User: The target is a Ger(x)C family spore germination protein from Bacillus.

Target sequence: ASDALKSKESGEIPAFRLIEIEDNQYRSSRILPPMPLAKLPGKVKSGASFLLPNVISINGEVKYVGAAVMKGSTKKLRGFLNENELEGLMWITAKGKSGLVKSYDEKTKKLVMYEVKSIKSKITPHVKGDKISFDVNVQSVGRLSESWSESEEAFKNTFLKRVEQSAEQEVKRLVKHTLQKIQKEYKTDVAGFNTSLKIEYPKVWKKVEKDWDKVFSKTPIKYNVKLTIEDYGTEGA

Starting minibinder: ELLFIVVKNGKIKIVTKEEFLSMIKDPDLKEVIESLIEGLEEKLEKSSDDSSRDIIYAFPEDDDDFNDDDEMFFIIIRRKKSS

The two are predicted to dock like this:
């Protein structure tokens, strides 16, 4: 139970500390985030918006279950992301622990699971005159955690492609919902679109930085999701 | 209910909201945390979920050097339990 630091390599989640909480005549162990609250002044002084994710501890592992959205320009809580919305953001930013994508095969109507091995995401700004837009390209490699076999080669190829497509649609649904939440409802860039613009178009960034969240709320964003299943088969019985 | 936690030199102390806020010296950070606390309190008042689950607001990892003398401040959401 004291080995939370050993689990940092199992995903892209930052290292956490196991801390024992002792009060009110009880004792419990908690896994706490590595960034102390006292070190947040840099993020606050930058004026950029940021998330405060919330977690629970399950079997010695950290699971993200939501986040508070903090608007940097006002220093005020804008609202919350639920677990699915935070998951969508983790896909957009390629940040977070590897996990499962649960979806339903259109043909069989049965639950299928895509096990994430890696995520890559690239946010690419485009500027034409004064108009800003973004492309978000999400790529992932994973595996099927269950196997079926009636005809090894024909069934395998057709089924795997359907699982990829089914999982891609679920990830697209999460990404779309999350973008609507942060862009339209909260009007608060917590996904780093500002950083990509600043890096690629620094002069444009200077013109919009004071009003970035407002500009962001109106900026077109296109996204593409490609999930690829490695053909290794399952290890189970 | 909200628990306010300060960790310093490996020691954990649960404090009151008033004590927690008094320990935050940066006024901009204090404003952010006050807004977060207000929002969390409002969310808890509107929740009808009786499930008992500790939820900790996690802070993003900063890869800057971590110092053992650093104070760490945490807010934990703990649902009420029957005594």
């Amino acid at each position: 139970a004291s080995d939370a630091l050993k689990s940092k390599e199992s995903g892209e989640i930052p290292a956490f500390r196991l801390i024992e909480i002792e009060d009110n005549q009880y004792r419990s162990s908690r896994i706490l985030p590595p960034m102390p609250l006292a070190k947040l002044p840099g993020k606050v002084k930058s004026g950029a918006s940021f998330l405060l994710p919330n977690v629970i501890s399950i079997n010695g592992e950290v699971k993200y279950v939501g986040a508070a959205v903090m608007k940097g320009s006002t220093k005020k809580l804008r609202g919350f992301l639920n677990e699915n919305e935070l998951e969508g953001l983790m896909w957009i930013t390629a940040k977070g622990k590897s996990g499962l994508v649960k979806s339903y095969d259109e043909k069989t109507k049965k639950l299928v699971m895509y096990e994430v091995k890696s995520i890559k995401s690239k946010i690419t700004p485009h500027v034409k005159g004064d108009k800003i837009s973004f492309d978000v390209n999400v790529q992932s490699v994973g595996r099927l955690s269950e196997s079926w076999s009636e005809s090894e080669e024909a069934f395998k190829n057709t089924f795997l492609k359907r699982v990829e497509q089914s999982a891609e649609q679920e990830v697209k649904r999460l990404v779309k919902h999350t973008l609507q939440k942060i862009q339209k409802e909260y009007k608060t860039d917590v996904a780093g679109f500002n950083t990509s613009l600043k890096i690629e178009y620094p002069k444009v960034w200077k013109k919009v930085e004071k009003d970035w969240d407002k500009v962001f709320s109106k900026t077109p964003i296109k996204y593409n999701v490609k999930l690829t299943i490695e053909d290794y088969g399952t290890e189970g019985a | 209910e909200l628990l306010f936690i300060v960790v310093k030199n490996g020691k954990i102390k649960i404090v009151t909201k008033e004590e927690f806020l008094s320990m935050i010296k940066d006024p901009d950070l204090k404003e952010v945390i006050e807004s977060l606390i207000e929002g969390l309190e409002e969310k808890l008042e509107k929740s009808s979920d009786d499930s008992s689950r500790d939820i900790i607001y996690a802070f993003p990892e900063d890869d800057d050097d971590f110092n053992d003398d650093d104070e760490m401040f945490f807010i934990i959401i703990r649902r009420k339990k029957s005594s």

Every structure and outcome here comes from computational prediction, not from an assay. What happens on mutating binder leucine 40 to isoleucine and glutamate 71 to tryptophan?

Advisor: The mutant ranks lower. Binder Leu40, in the second helix, rests against target Phe80, whereas isoleucine only grazes it. Trp71, in the fourth strand, gains target Pro34, but the binder shifts and its Tyr57 loses target Leu52.

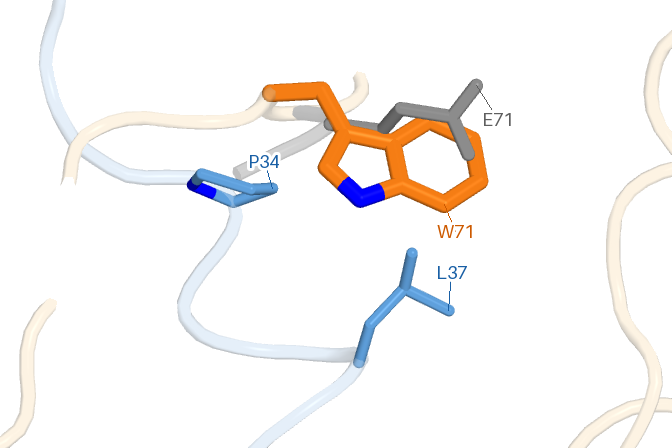
Glutamate 71 to tryptophan near target Pro34 and Leu37, with the old side chain gray, the new one orange and target residues blue. Here and below, any dashes link polar atoms that lie close in one sampled model; a bond that most other predictions lack is treated as absent in the text.

User: What about glutamate 61 to histidine with phenylalanine 73 to isoleucine?

Advisor: This pair is predicted to be deleterious. Loop position 61 loses its faint contact with target Pro34 and Met35. Ile73 reaches target Ile19 in an altered pose, where phenylalanine had no steady partner. These contacts do not clearly explain the decline.

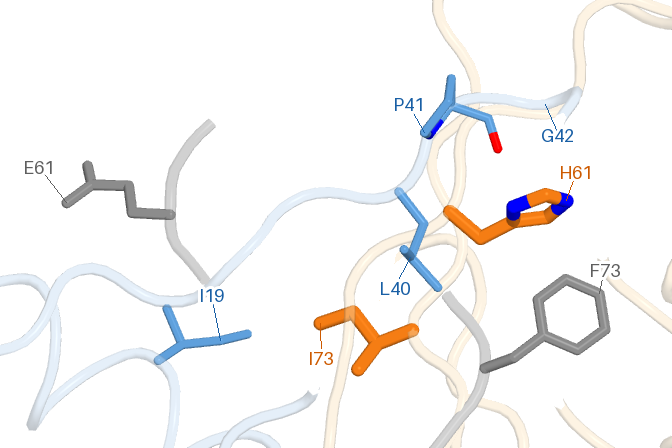
Phenylalanine 73 to isoleucine and glutamate 61 to histidine, with target Ile19, Leu40 and Pro41.

User: And glutamate 61 to leucine with phenylalanine 74 to tyrosine?

Advisor: This mutant ranks higher and becomes the parent sequence. Binder Phe74 had no stable contact, but tyrosine lies against target Leu32 and Pro33 and hydrogen bonds to the Pro33 backbone, plausibly through its added hydroxyl. Leu61 only brushes target Pro41. The pose moves, and binder Tyr57 gains a hydrogen bond to target Asn54. Either mutation could be responsible.

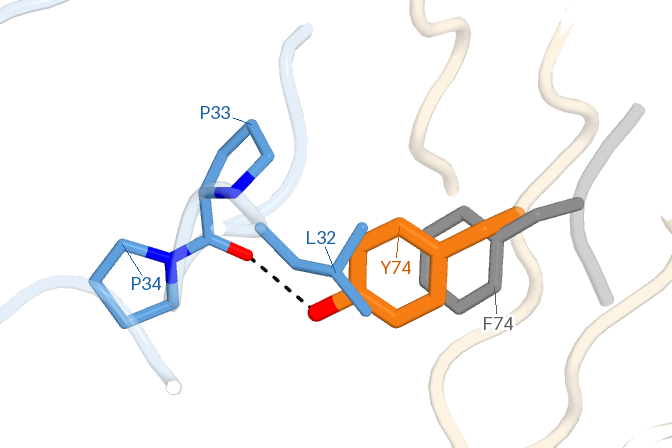
Phenylalanine 74 to tyrosine beside target Leu32, Pro33 and Pro34.

User: How do isoleucine 56 to phenylalanine and aspartate 62 to valine fare?

Advisor: They are predicted to diminish binding greatly. Binder Ile56, in the third strand, pairs backbone to backbone with target Val55; phenylalanine pairs with target Ser57 instead, suggesting a slipped strand. Val62 gains backbone bonds to target Met35 and Leu37, but the binder's second helix loses contacts, including Ser35's hydrogen bond to target Leu77.

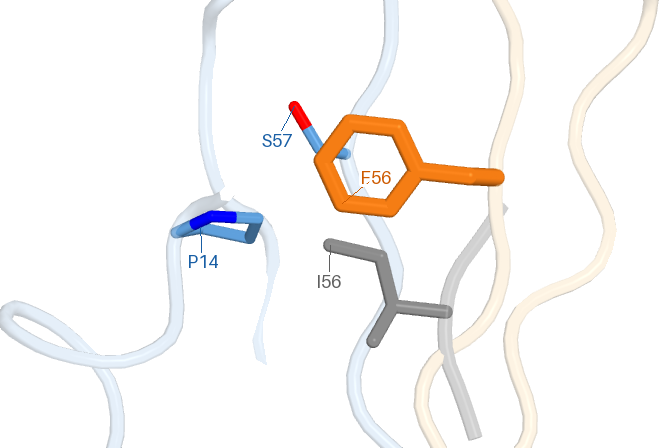
Isoleucine 56 to phenylalanine with target Pro14 and Ser57.

User: What about leucine 36 to isoleucine and isoleucine 76 to phenylalanine?

Advisor: The mutant ranks far lower. Helix position 36 goes from light contacts to packing against target Leu52 and Met70, while position 76 loses its slight touch on target Leu32. The pose changes, so closer local packing need not mean a better overall fit.

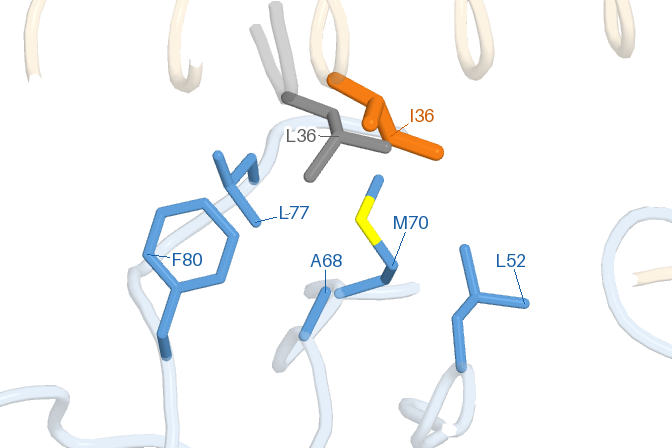
Leucine 36 to isoleucine among target Leu52, Ala68, Met70, Leu77 and Phe80.

User: And leucine 36 to isoleucine with aspartate 62 to glutamate?

Advisor: This is also predicted to be strongly deleterious. Ile36 again meets target Met70 in a shifted pose, and Glu62 loses aspartate's marginal contact with target Pro41. The shared isoleucine is the likely culprit, perhaps because branching near the backbone suits this helix poorly, though it is not tested alone.

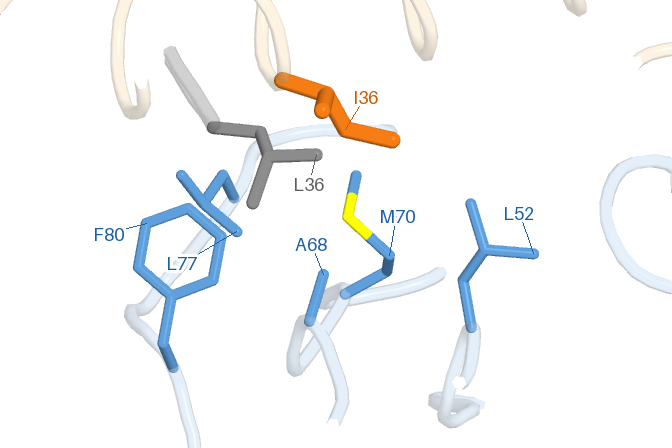
Leucine 36 to isoleucine near target Leu52, Met70 and Phe80.

User: What do aspartate 62 to phenylalanine and aspartate 63 to tyrosine do?

Advisor: They are predicted to diminish binding. Binder Asp63 contacts target Pro41 and hydrogen bonds to the neighboring Gly42 backbone; tyrosine trades both for target Leu37, which Phe62 merely skims. The binder moves, gaining some contacts but losing the bonds from its Ile56 and Tyr57 to target Val55 and Asn54.

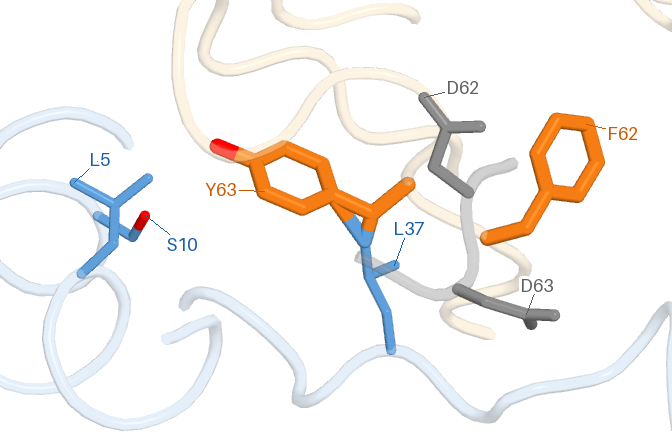
Aspartate 62 to phenylalanine and aspartate 63 to tyrosine, with target Leu5, Ser10 and Leu37.

User: How about alanine 58 to serine and methionine 72 to glutamate?

Advisor: That mutant ranks lower. Binder Ala58 has packing and a backbone bond with target Leu37, whereas serine turns to target Met35 and Pro53. Glu72 forms a salt bridge with target Arg17 but loses methionine's contact with target Pro36. Polar groups may be costly against this largely nonpolar stretch.

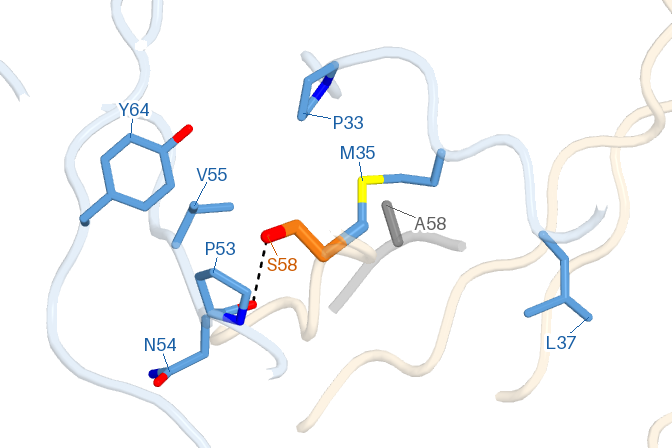
Alanine 58 to serine with target Met35, Leu37 and Pro53.

User: And leucine 29 to isoleucine with tyrosine 57 to glutamine?

Advisor: The pair is predicted to be neutral, so the parent sequence stays. Ile29 keeps target Leu40 and adds its neighbor Pro41. Gln57 retains the hydrogen bond to target Asn54 and replaces tyrosine's packing with hydrogen bonds to the target backbone at Leu52 and Pro53. Gains and losses may cancel.

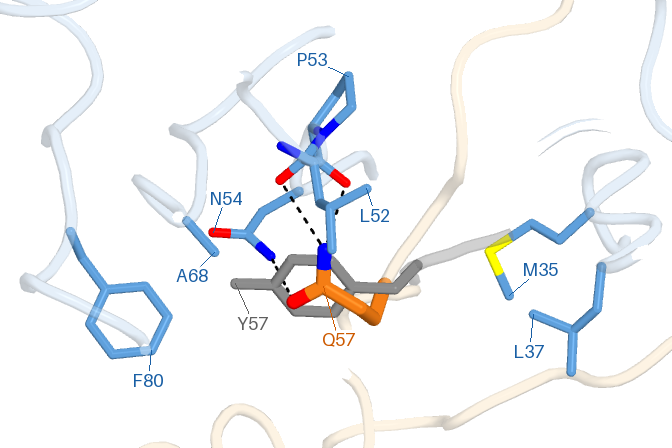
Tyrosine 57 to glutamine beside target Leu52, Pro53 and Asn54.

User: What about leucine 40 to phenylalanine and isoleucine 56 to valine?

Advisor: The mutant ranks much lower. Binder position 40 still meets target Phe80. Val56 keeps its backbone bond to target Val55, but its packing moves from target Pro33 and Val55 to Leu32. The shorter strand residue or the bulkier helix residue could be displacing the binder.

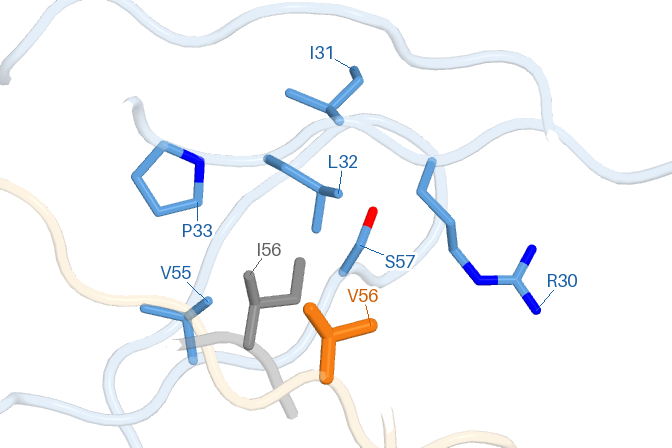
Isoleucine 56 to valine with target Leu32, Pro33 and Val55.

User: What follows from isoleucine 33 to proline and aspartate 63 to isoleucine?

Advisor: They are predicted to be highly deleterious. No reliable pose emerges, so the new contacts are unknown. Binder Ile33 scarcely reaches target Leu40, but proline there could break the second helix. Isoleucine at 63 also lacks a side chain able to hydrogen bond to target Gly42.

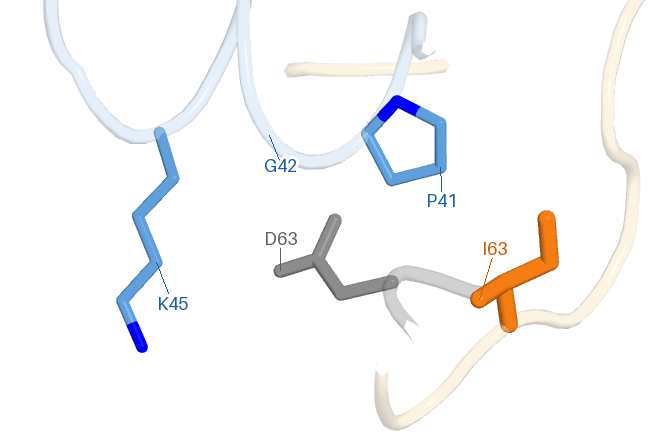
Aspartate 63 to isoleucine, overlaid on the parent's pose near target Pro41, Gly42 and Lys45.

User: How about leucine 29 to valine and lysine 43 to glutamine?

Advisor: Together they are predicted to boost binding, and both join the parent sequence. Val29 keeps target Leu40 and adds Pro41, while Gln43 lies against target Phe80 as lysine did. The binder resettles: its Asp26 and Asp28 gain target Pro41 and Val44, and its Glu31 forms a salt bridge with target Lys75, although some hydrophobic contacts disappear. The benefit may come from this reseating of the helix.

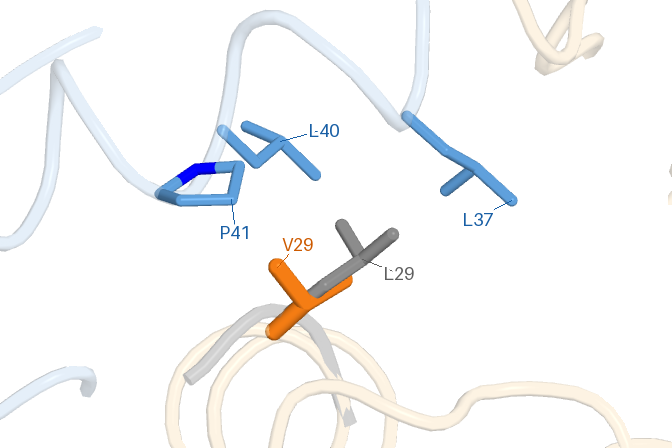
Leucine 29 to valine near target Leu37, Leu40 and Pro41.

User: And phenylalanine 59 to tyrosine with proline 60 to glycine?

Advisor: This mutant ranks far lower. Binder Phe59 sits against target Leu37 and Leu52; tyrosine leaves Leu37 for target Asn54, Ala68 and Phe80. Gly60 bonds to the target Pro53 backbone, giving up proline's packing against target Pro34 and Pro36 and its backbone bond to Leu37. Added flexibility may contribute to the changed pose.

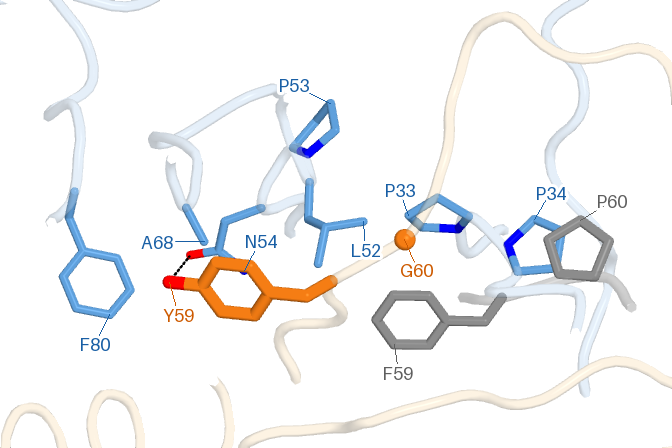
Phenylalanine 59 to tyrosine and proline 60 to glycine, with target Pro34, Leu52, Pro53 and Phe80.

User: What about isoleucine 12 to valine and alanine 58 to proline?

Advisor: They are predicted to be neutral and are not kept. Position 12, in the second strand, exchanges target Phe16 for Leu5. Pro58 settles against target Pro34, which alanine only grazed. Binder Asp54 loses a backbone bond to target Ser57 and binder Asp63 a salt bridge with target Lys39, possibly offsetting that gain.

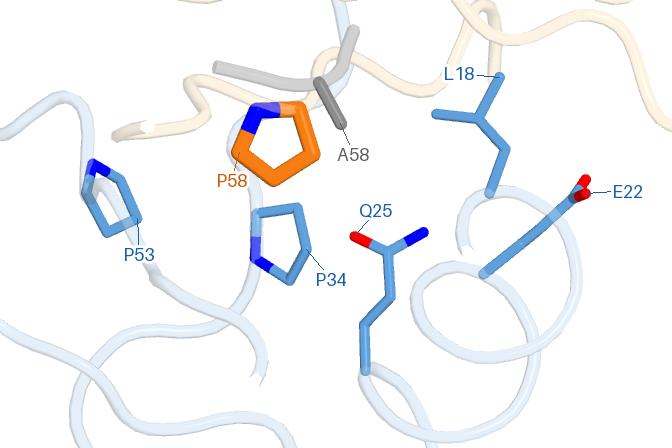
Alanine 58 to proline near target Leu18, Pro34 and Pro53.

User: And phenylalanine 59 to tyrosine with aspartate 62 to threonine?

Advisor: The pair is predicted to diminish binding sharply. Tyr59 keeps target Leu52 but again loses Leu37, while position 62 remains peripheral, near target Pro36. Both Tyr59 mutants fare badly, suggesting that a hydroxyl is unwelcome beside these leucines, though neither isolates it.

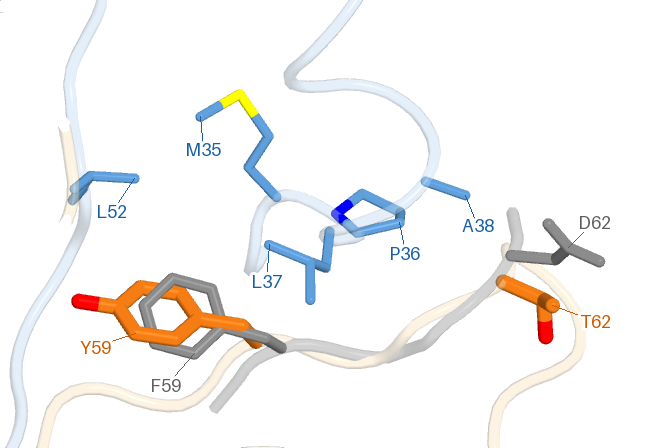
Phenylalanine 59 to tyrosine and aspartate 62 to threonine, with target Pro36, Leu37 and Leu52.

User: Which design ranks highest overall?

Advisor: The one combining leucine 29 to valine, lysine 43 to glutamine, glutamate 61 to leucine and phenylalanine 74 to tyrosine. It ranks far higher than the start, with a confidently predicted interface.

Final sequence: ELLFIVVKNGKIKIVTKEEFLSMIKDPDVKEVIESLIEGLEEQLEKSSDDSSRDIIYAFPLDDDDFNDDDEMFYIIIRRKKSS

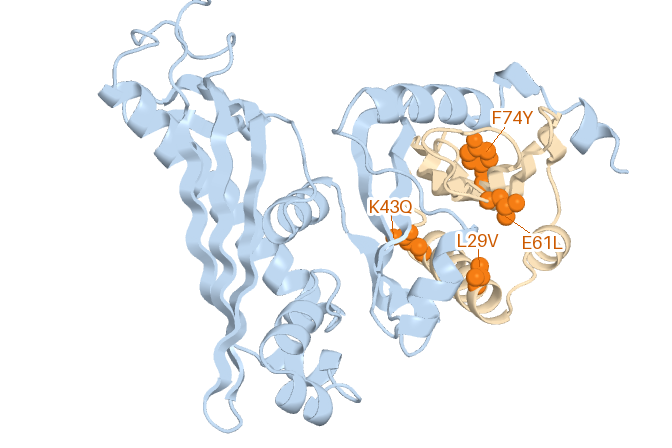
The final complex, with the target pale blue, the binder pale orange and mutated side chains as orange spheres.

User: What does this target want from a binder?

Advisor: The predictions favor a binder strand whose positions 54 and 56 pair with the target backbone at Ser57 and Val55, followed by nonpolar Phe59 and Pro60 around target Leu37. Binder position 57 appears to accept tyrosine or glutamine, both hydrogen bonding to target Asn54. Binder Tyr74 adds aromatic packing, against target Ala15 and Leu18 in the final pose.

Along the binder's second helix, they favor compact hydrophobes at 29 and 32 for target Leu40, Pro41, Phe50 and Met70, and acids at 28 and 31 for target Lys75. Binder Ser35 bonds to the target Leu77 backbone, while binder Leu40 and Gln43 cover target Phe80.

Since the mutations come in pairs, individual blame is tentative. Still, the predictions disfavor proline at binder position 33, isoleucine at 36, reshaping 40 or 56, tyrosine at 59, glycine at 60, and bulky hydrophobes replacing the loop aspartates at 62 and 63.